# Side-chain replacements in an antibody Fv modelled against Agl13

The starting design was an antibody Fv placed against an acidic, loop-rich surface of Agl13, a probable low-salt glycan biosynthesis epimerase from Haloferax volcanii. All structures and changes in binding described here were computed, not measured.

Target sequence: MPNIHDVEVRDLQVNADQRGHLVEVFRSDWDEYEIDPEMSYYSMTYPGVVRAWHRHLEGQIDHFVCPKGRITVGIYDDREDSPTQGELDTFVIGEHNQQVIRIPGDCWHGFKAIGDEPSLLINYPTNLYDYEDPDEERIPYDDDRIPYDWNAEIHG

Starting design: VH: QITLKESGPTLVKPTQTLTLTCTFSGFSLSTSGVGVGWLRQPPGKALEWLALIYWDDDKRYSPSLTSRLTISKDTSKNQVVLKMTNIDPVDTATYYCAHRGWTKYKGVFDYWGQGTLVTVSS VL: QSALTQPASVSGSPGQSITISCTATSSDVGGYNYVSWYQQHPGKAPKLMIFKVSDRPSGISNRFSGSKSGNTASLTISGLQAEDEADYYCSSYTSRSTVFGGGTKLTVL

Predicted complex (target, then binder):
Amino acid sequence: MPNIHDVEVRDLQVNADQRGHLVEVFRSDWDEYEIDPEMSYYSMTYPGVVRAWHRHLEGQIDHFVCPKGRITVGIYDDREDSPTQGELDTFVIGEHNQQVIRIPGDCWHGFKAIGDEPSLLINYPTNLYDYEDPDEERIPYDDDRIPYDWNAEIHG
Amino acid sequence: QITLKESGPTLVKPTQTLTLTCTFSGFSLSTSGVGVGWLRQPPGKALEWLALIYWDDDKRYSPSLTSRLTISKDTSKNQVVLKMTNIDPVDTATYYCAHRGWTKYKGVFDYWGQGTLVTVSS
Amino acid sequence: QSALTQPASVSGSPGQSITISCTATSSDVGGYNYVSWYQQHPGKAPKLMIFKVSDRPSGISNRFSGSKSGNTASLTISGLQAEDEADYYCSSYTSRSTVFGGGTKLTVL
Repeated sequence: MPNIHDVEVRDLQVNADQRGHLVEVFRSDWDEYEIDPEMSYYSMTYPGVVRAWHRHLEGQIDHFVCPKGRITVGIYDDREDSPTQGELDTFVIGEHNQQVIRIPGDCWHGFKAIGDEPSLLINYPTNLYDYEDPDEERIPYDDDRIPYDWNAEIHG
Repeated sequence: QITLKESGPTLVKPTQTLTLTCTFSGFSLSTSGVGVGWLRQPPGKALEWLALIYWDDDKRYSPSLTSRLTISKDTSKNQVVLKMTNIDPVDTATYYCAHRGWTKYKGVFDYWGQGTLVTVSS
Repeated sequence: QSALTQPASVSGSPGQSITISCTATSSDVGGYNYVSWYQQHPGKAPKLMIFKVSDRPSGISNRFSGSKSGNTASLTISGLQAEDEADYYCSSYTSRSTVFGGGTKLTVL
């Protein structure tokens, strides 16, 4: 269960056969997704690279899927009126744990490509990207103001 | 070597505004990822965080005291100033300023001043 | 009522190991991997002993160690010595505030 209000996780159905597999990453009849996506994009991220911290202040909701490779998704709730202000969620998703993570855009968020191969991220946000006036705030991935270490050693 | 020193009045009267200055050396508030915090400790009681200011002028205040506190910096003088309004005898405490740097020691106060005792008269 | 709860006091004899606990409520401490511990002798400023749950700053004896389990962080002092007698505070933070525990008085018998 997510710690942060309005963060949601959906397991994706993998439809496999001798040719490979197919995974639906979005359907408009998924009831928990009340606002339809406006666009989709993908990125490839080299192992060890962090893309964080980002947030959006005009109501955008993000949906992260990782069909190739593996990522750690990080979400920190700094929303002024949130019942879960100060909470942190982390999720490991990818080929071996196929999920979509629904992210309230006004939480700080990002991801790190982990493992030894590049990771493919698909996002389907609910707002169009405005090239003339982007709705995006950024702070460094290691900023003191977010109590999270993307590069912490993992001990068994 | 990072050092910090608190200065200001040692005796204040109720209702006055307390002004404390932290003068520091060995770092600059123009450096990204640096901050200075203020804390206090009433005699025989626990440490209490008051306020924090970062190099980019971003500020944080204790929720219980935010209406009474103002923190500011003068980067050219290596100073941080805390003002606390409407002083009351319960504000009698030793006041500390402390360095906040995120690189190796993220989220902590790693260097502290010696502290200054402020007594509020009855 | 601090969001970080510590016992008021602990005691031990020289050479023993003791543990001081620090238990958090979820709302006031952010990701619980940023717990720090400070030592304070009477009349002195606090001194950072442990940060990020278990890391020691340069110059801190390896007799001091930190750990966590769930929402409880622990400071363990092994080979207790007379100079370890002091007050000990745990601390954590969120993007909006820093929180200290109420402190634990360590008495060396």

Numbering is sequential along each chain, and residues without a heavy-chain or light-chain label belong to the target.

Heavy-chain Y54, R100 and G107 and light-chain Y93 surrounded D144, while heavy-chain D56 and D58 formed salt bridges with R145. Heavy-chain K106 hydrogen-bonded to the backbone of D143, I146 and Y148. Light-chain Y34 lay against P147 and Y148, light-chain K52 paired with D149, and light-chain S95 and R96 engaged D78. Each variant was built from, and compared with, the best design so far, called the incumbent.

## Heavy-chain G33→N/W102→Y/T103→P

This variant ranked slightly higher and became the incumbent. In CDR-H3, heavy-chain W102 had rested against D143 and D144. The tyrosine lay against D142 and D144 and added a hydrogen bond to D142, so its hydroxyl may have suited this acidic loop. Neither other position made steady contact, and no replacement was isolated.

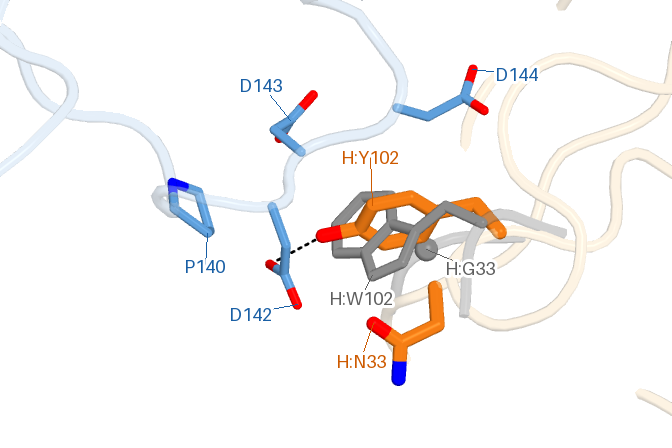
Heavy-chain W102→Y/G33→N, with old side chains gray, new ones orange, and target P140, D142, D143 and D144 blue. Throughout, dashed lines are the polar contacts of just the one model drawn; some don't hold up in repeat predictions, and the text doesn't count them.

## Heavy-chain N33→G and light-chain S95→G

Predicted binding was stronger, and both replacements were kept. In CDR-L3, glycine gave up the serine's hydrogen bonds to Y76 and D78 and only grazed the target. Light-chain R96 lost its bond to the D78 backbone, but heavy-chain R60, initially near the like-charged R145, gained a salt bridge with D78. That pairing may have outweighed the losses, although the heavy-chain reversion, without steady contact itself, could also have contributed.

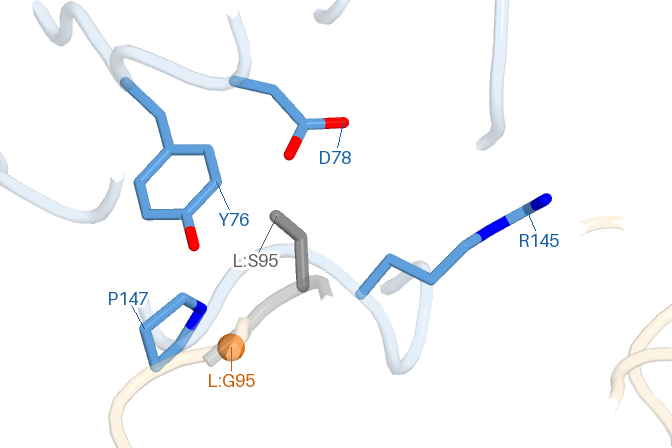
Light-chain S95→G beside target Y76, D78, R145 and P147.

## Heavy-chain R100→A/K106→A and light-chain K52→R/R96→Y

The variant ranked far lower and was discarded. It could not be placed reliably, leaving only the old contacts as a guide. The alanines removed the side chains that paired with D144 and bonded to the neighbouring backbone, and tyrosine removed a positive charge facing D78. Only the arginine preserved a charge, at the position that had paired with D149. Losing three cations against an acidic surface was a plausible cause.

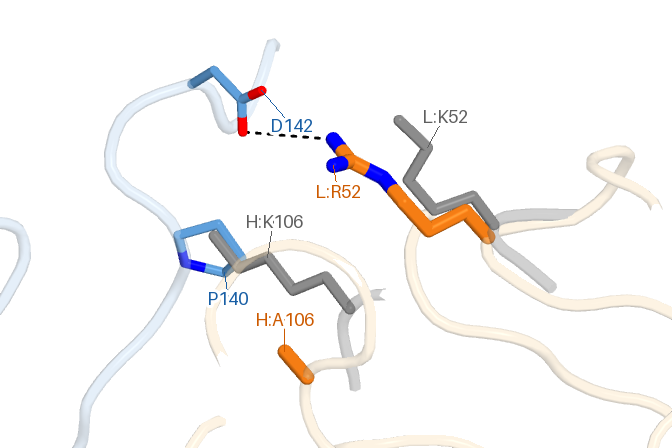
Heavy-chain K106→A and light-chain K52→R with target P140 and D142, the old binder overlaid on the new pose.

## Heavy-chain Y102→N and light-chain Y32→H/Y34→N/R96→Y

Predicted binding was much weaker, and the incumbent stood. No dependable pose emerged. Heavy-chain Y102 had covered D142 through D144, and light-chain Y34 had covered P147 and Y148, surfaces that the smaller asparagine would probably fill poorly. Light-chain Y32 had lacked a steady partner. The repeated removal of light-chain R96 cast suspicion on losing its D78 salt bridge, without proving it responsible.

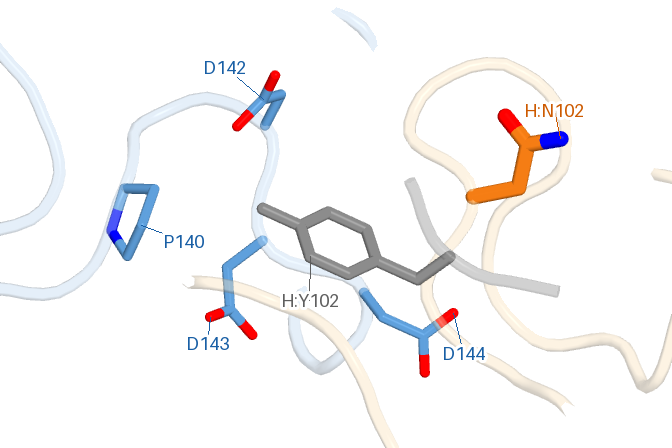
Heavy-chain Y102→N with target P140, D142, D143 and D144.

## Heavy-chain K104→G and light-chain G31→A/N33→Y/G95→S/S97→N

These replacements ranked higher together and were carried forward. Two previously unengaged CDR-L1 positions reached the target: light-chain A31 touched G86, and light-chain Y33 lay against E87 and L88, hydrogen-bonding to both. Restored light-chain S95 recovered its bonds to Y76 and D78, while the other two replacements made no steady contact.

Light-chain Y34, T94 and R96 also gained contacts, whereas heavy-chain Y102 lost its hold on D142 and D143. The broader light-chain footprint may explain the gain, which showed that glycine at light-chain 95 was not required.

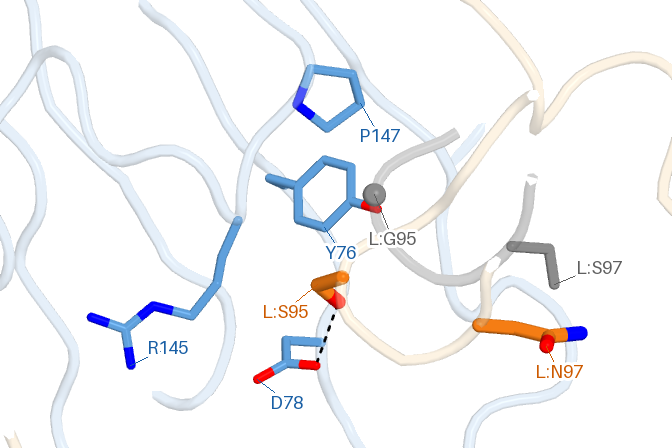
Light-chain G95→S/S97→N near target Y76, D78, R145 and P147.

## Heavy-chain W55→D/K106→M and light-chain A31→M

This combination ranked far below the incumbent and was dropped. Its placement was uncertain. Methionine resembles lysine in length but cannot donate the hydrogen bonds that heavy-chain K106 had made to the target backbone, a likely cost. Heavy-chain W55 had only brushed P140, D143 and R145, but aspartate there might have been repelled by the acidic loop. Extra light-chain bulk beside G86 was another possible factor.

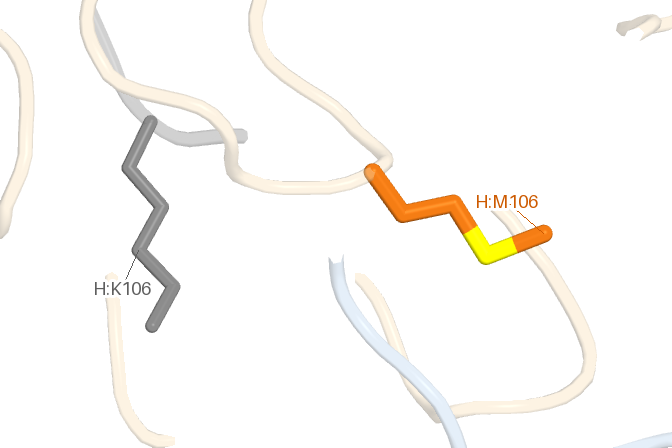
Heavy-chain K106→M, the old binder overlaid on the new pose, with no target residue near enough to draw.

## Heavy-chain Y102→W and light-chain Y33→K

Predicted binding was essentially unchanged, so neither replacement was kept. Neither ring at heavy-chain 102 made steady contact. The lysine exchanged the tyrosine's bonds to E87 and L88 for packing against P147, and heavy-chain K106 gained a bond to the D142 backbone. The tyrosine's contacts thus appeared replaceable.

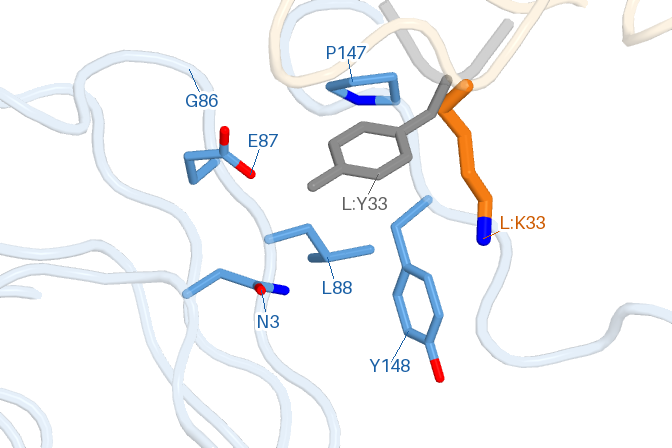
Light-chain Y33→K among target G86, E87, L88, P147 and Y148.

## Light-chain Y33→K/T98→Q

The variant ranked level with the incumbent, which remained. Here the lysine merely skimmed L88, P147 and Y148, and light-chain 98 had no steady partner in either form. Heavy-chain K106 again reached the D142 backbone, while light-chain D28 approached the like-charged E87. Small gains and losses may have cancelled.

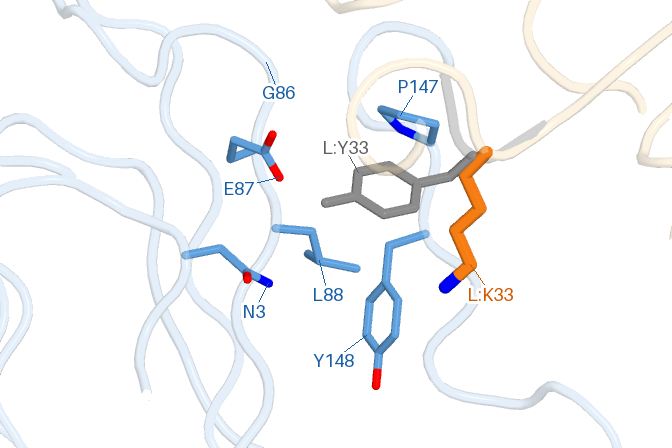
Light-chain Y33→K with target E87, L88, P147 and Y148.

## Heavy-chain K59→E/T66→K and light-chain Y33→K

Slightly stronger predicted binding made this the new incumbent. Heavy-chain K66, in the framework, formed a salt bridge with E80 where the shorter threonine had made no steady contact. Heavy-chain 59 stayed unengaged. Light-chain K33 again traded E87 and L88 for P147, and light-chain S95 gained a hydrogen bond to Q85. Since light-chain Y33→K had twice accompanied no change, the heavy-chain pair was the likelier source of the small gain.

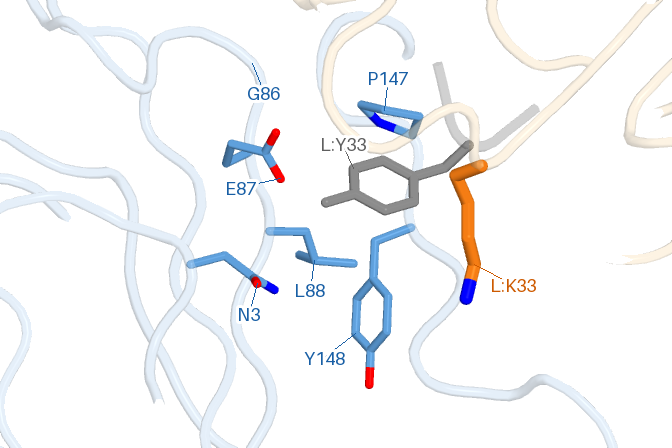
Light-chain Y33→K alongside target E87, L88, P147 and Y148.

## Light-chain A31→L

Leucine left the ranking about the same and was not adopted. The alanine's backbone had by then been hydrogen-bonded to that of G86, whereas leucine made no steady contact. New packing elsewhere, against D143, D144 and Y148, may have compensated.

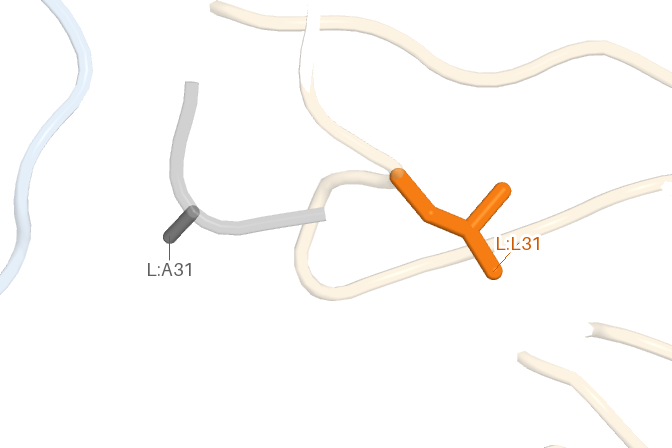
Light-chain A31→L, the old binder superimposed on the new pose, with no target residue within drawing range.

## Heavy-chain Y102→K and light-chain V29→I/K33→R

Predicted binding hardly moved, and the incumbent was retained. Where light-chain K33 had touched P147, arginine bonded to that residue's backbone and lay against L88 and Y148, with no evident benefit. The other two positions lacked steady contacts before and after, suggesting that added positive charge did little without a partner.

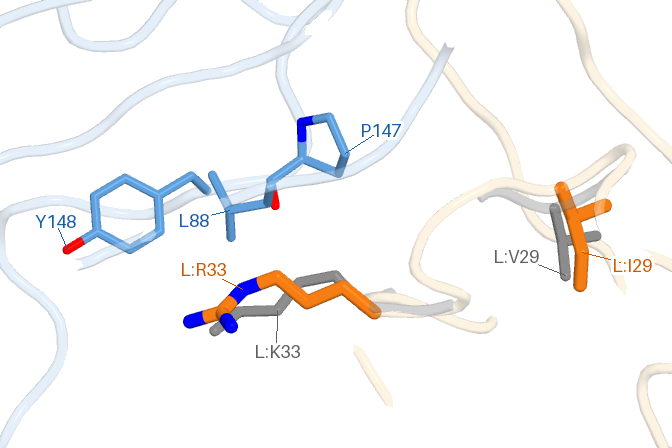
Light-chain K33→R/V29→I with target L88, P147 and Y148.

## Heavy-chain Y102→K and light-chain A31→V

This pair ranked about equal to the incumbent and was set aside. Valine packed against G86 and E87 in place of the alanine's backbone hydrogen bond, possibly an even exchange. Heavy-chain K102 again found no partner, and heavy-chain R60 and light-chain R96 came near the like-charged target R55.

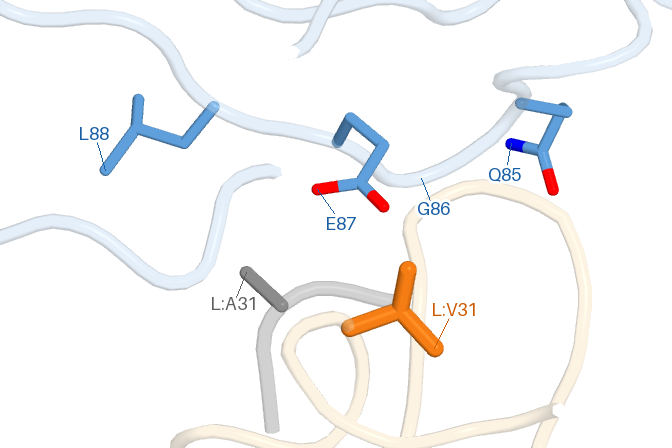
Light-chain A31→V beside target Q85, G86, E87 and L88.

## Heavy-chain K66→T and light-chain D28→N/D55→N

No clear change in predicted binding followed, and the incumbent stayed. Threonine gave up the E80 salt bridge. Neither aspartate had made steady contact, and of the asparagines only light-chain N28 grazed the target, at P83 and Q85. Either the bridge was worth little, or removing two negative charges offset its loss.

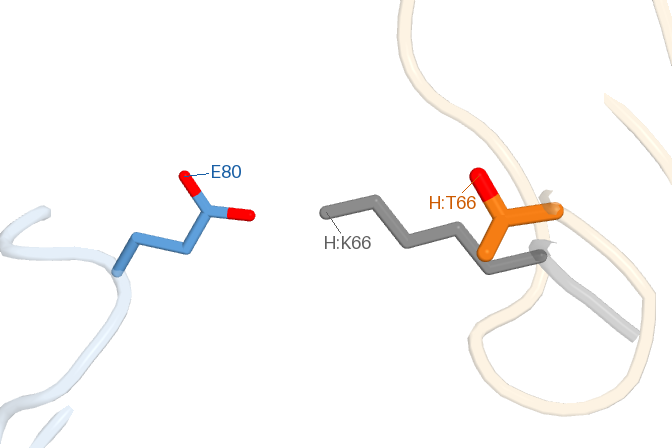
Heavy-chain K66→T with target E80.

## Light-chain A31→V

On its own, valine also ranked about the same and was not kept. It rested against G86 without the alanine's backbone bond, and light-chain S95 lost its packing against D78. As with leucine, the G86 hydrogen bond appeared dispensable.

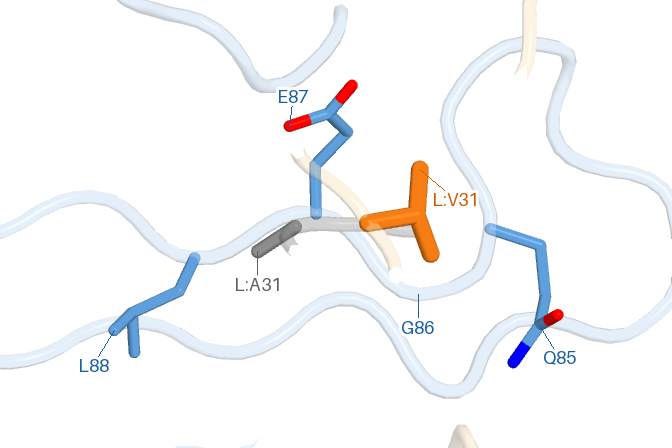
Light-chain A31→V with target Q85 through L88.

## The final design and what the predictions favor

The best design carried heavy-chain K59→E/T66→K/W102→Y/T103→P/K104→G and light-chain G31→A/N33→K/S97→N. It ranked far higher than the start, and its interface was predicted with confidence.

Final design: VH: QITLKESGPTLVKPTQTLTLTCTFSGFSLSTSGVGVGWLRQPPGKALEWLALIYWDDDERYSPSLKSRLTISKDTSKNQVVLKMTNIDPVDTATYYCAHRGYPGYKGVFDYWGQGTLVTVSS VL: QSALTQPASVSGSPGQSITISCTATSSDVGAYKYVSWYQQHPGKAPKLMIFKVSDRPSGISNRFSGSKSGNTASLTISGLQAEDEADYYCSSYTSRNTVFGGGTKLTVL

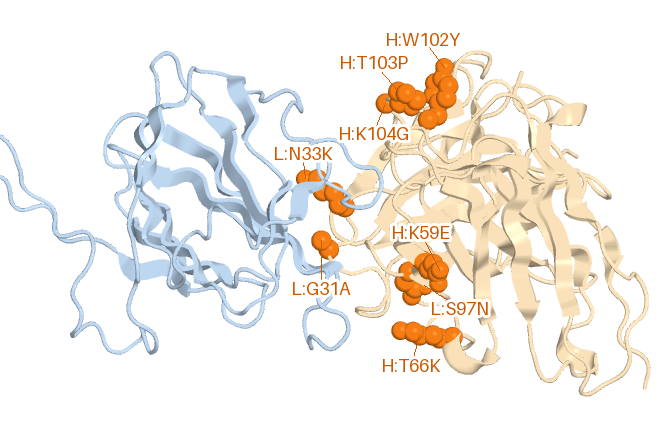
The final complex, with the target pale blue, the binder pale orange and side chains differing from the start as orange spheres.

The predictions favored charges and hydrogen-bond donors matched to specific target groups. Cations at heavy-chain R100, light-chain K52 and light-chain R96 met D144, D149 and D78, respectively, with heavy-chain R60 also reaching D78. Heavy-chain K106 bonded to the backbone of the D142–Y148 loop, and acidic heavy-chain D56 and D58 held R145. Tyrosines at heavy-chain 54 and light-chain 34 and 93 combined packing with hydrogen bonds around D144 and P147. None of these was varied alone, so their individual importance remained an inference.

At the edge, the favored design had a small polar residue at light-chain 95 and CDR-L1 contact near G86. Light-chain 31 tolerated alanine, valine or leucine, and light-chain 33 tolerated tyrosine, lysine or arginine. The combinations to avoid, according to the predictions, were those that removed heavy-chain K106 or light-chain R96 together with other charged or aromatic residues at the interface.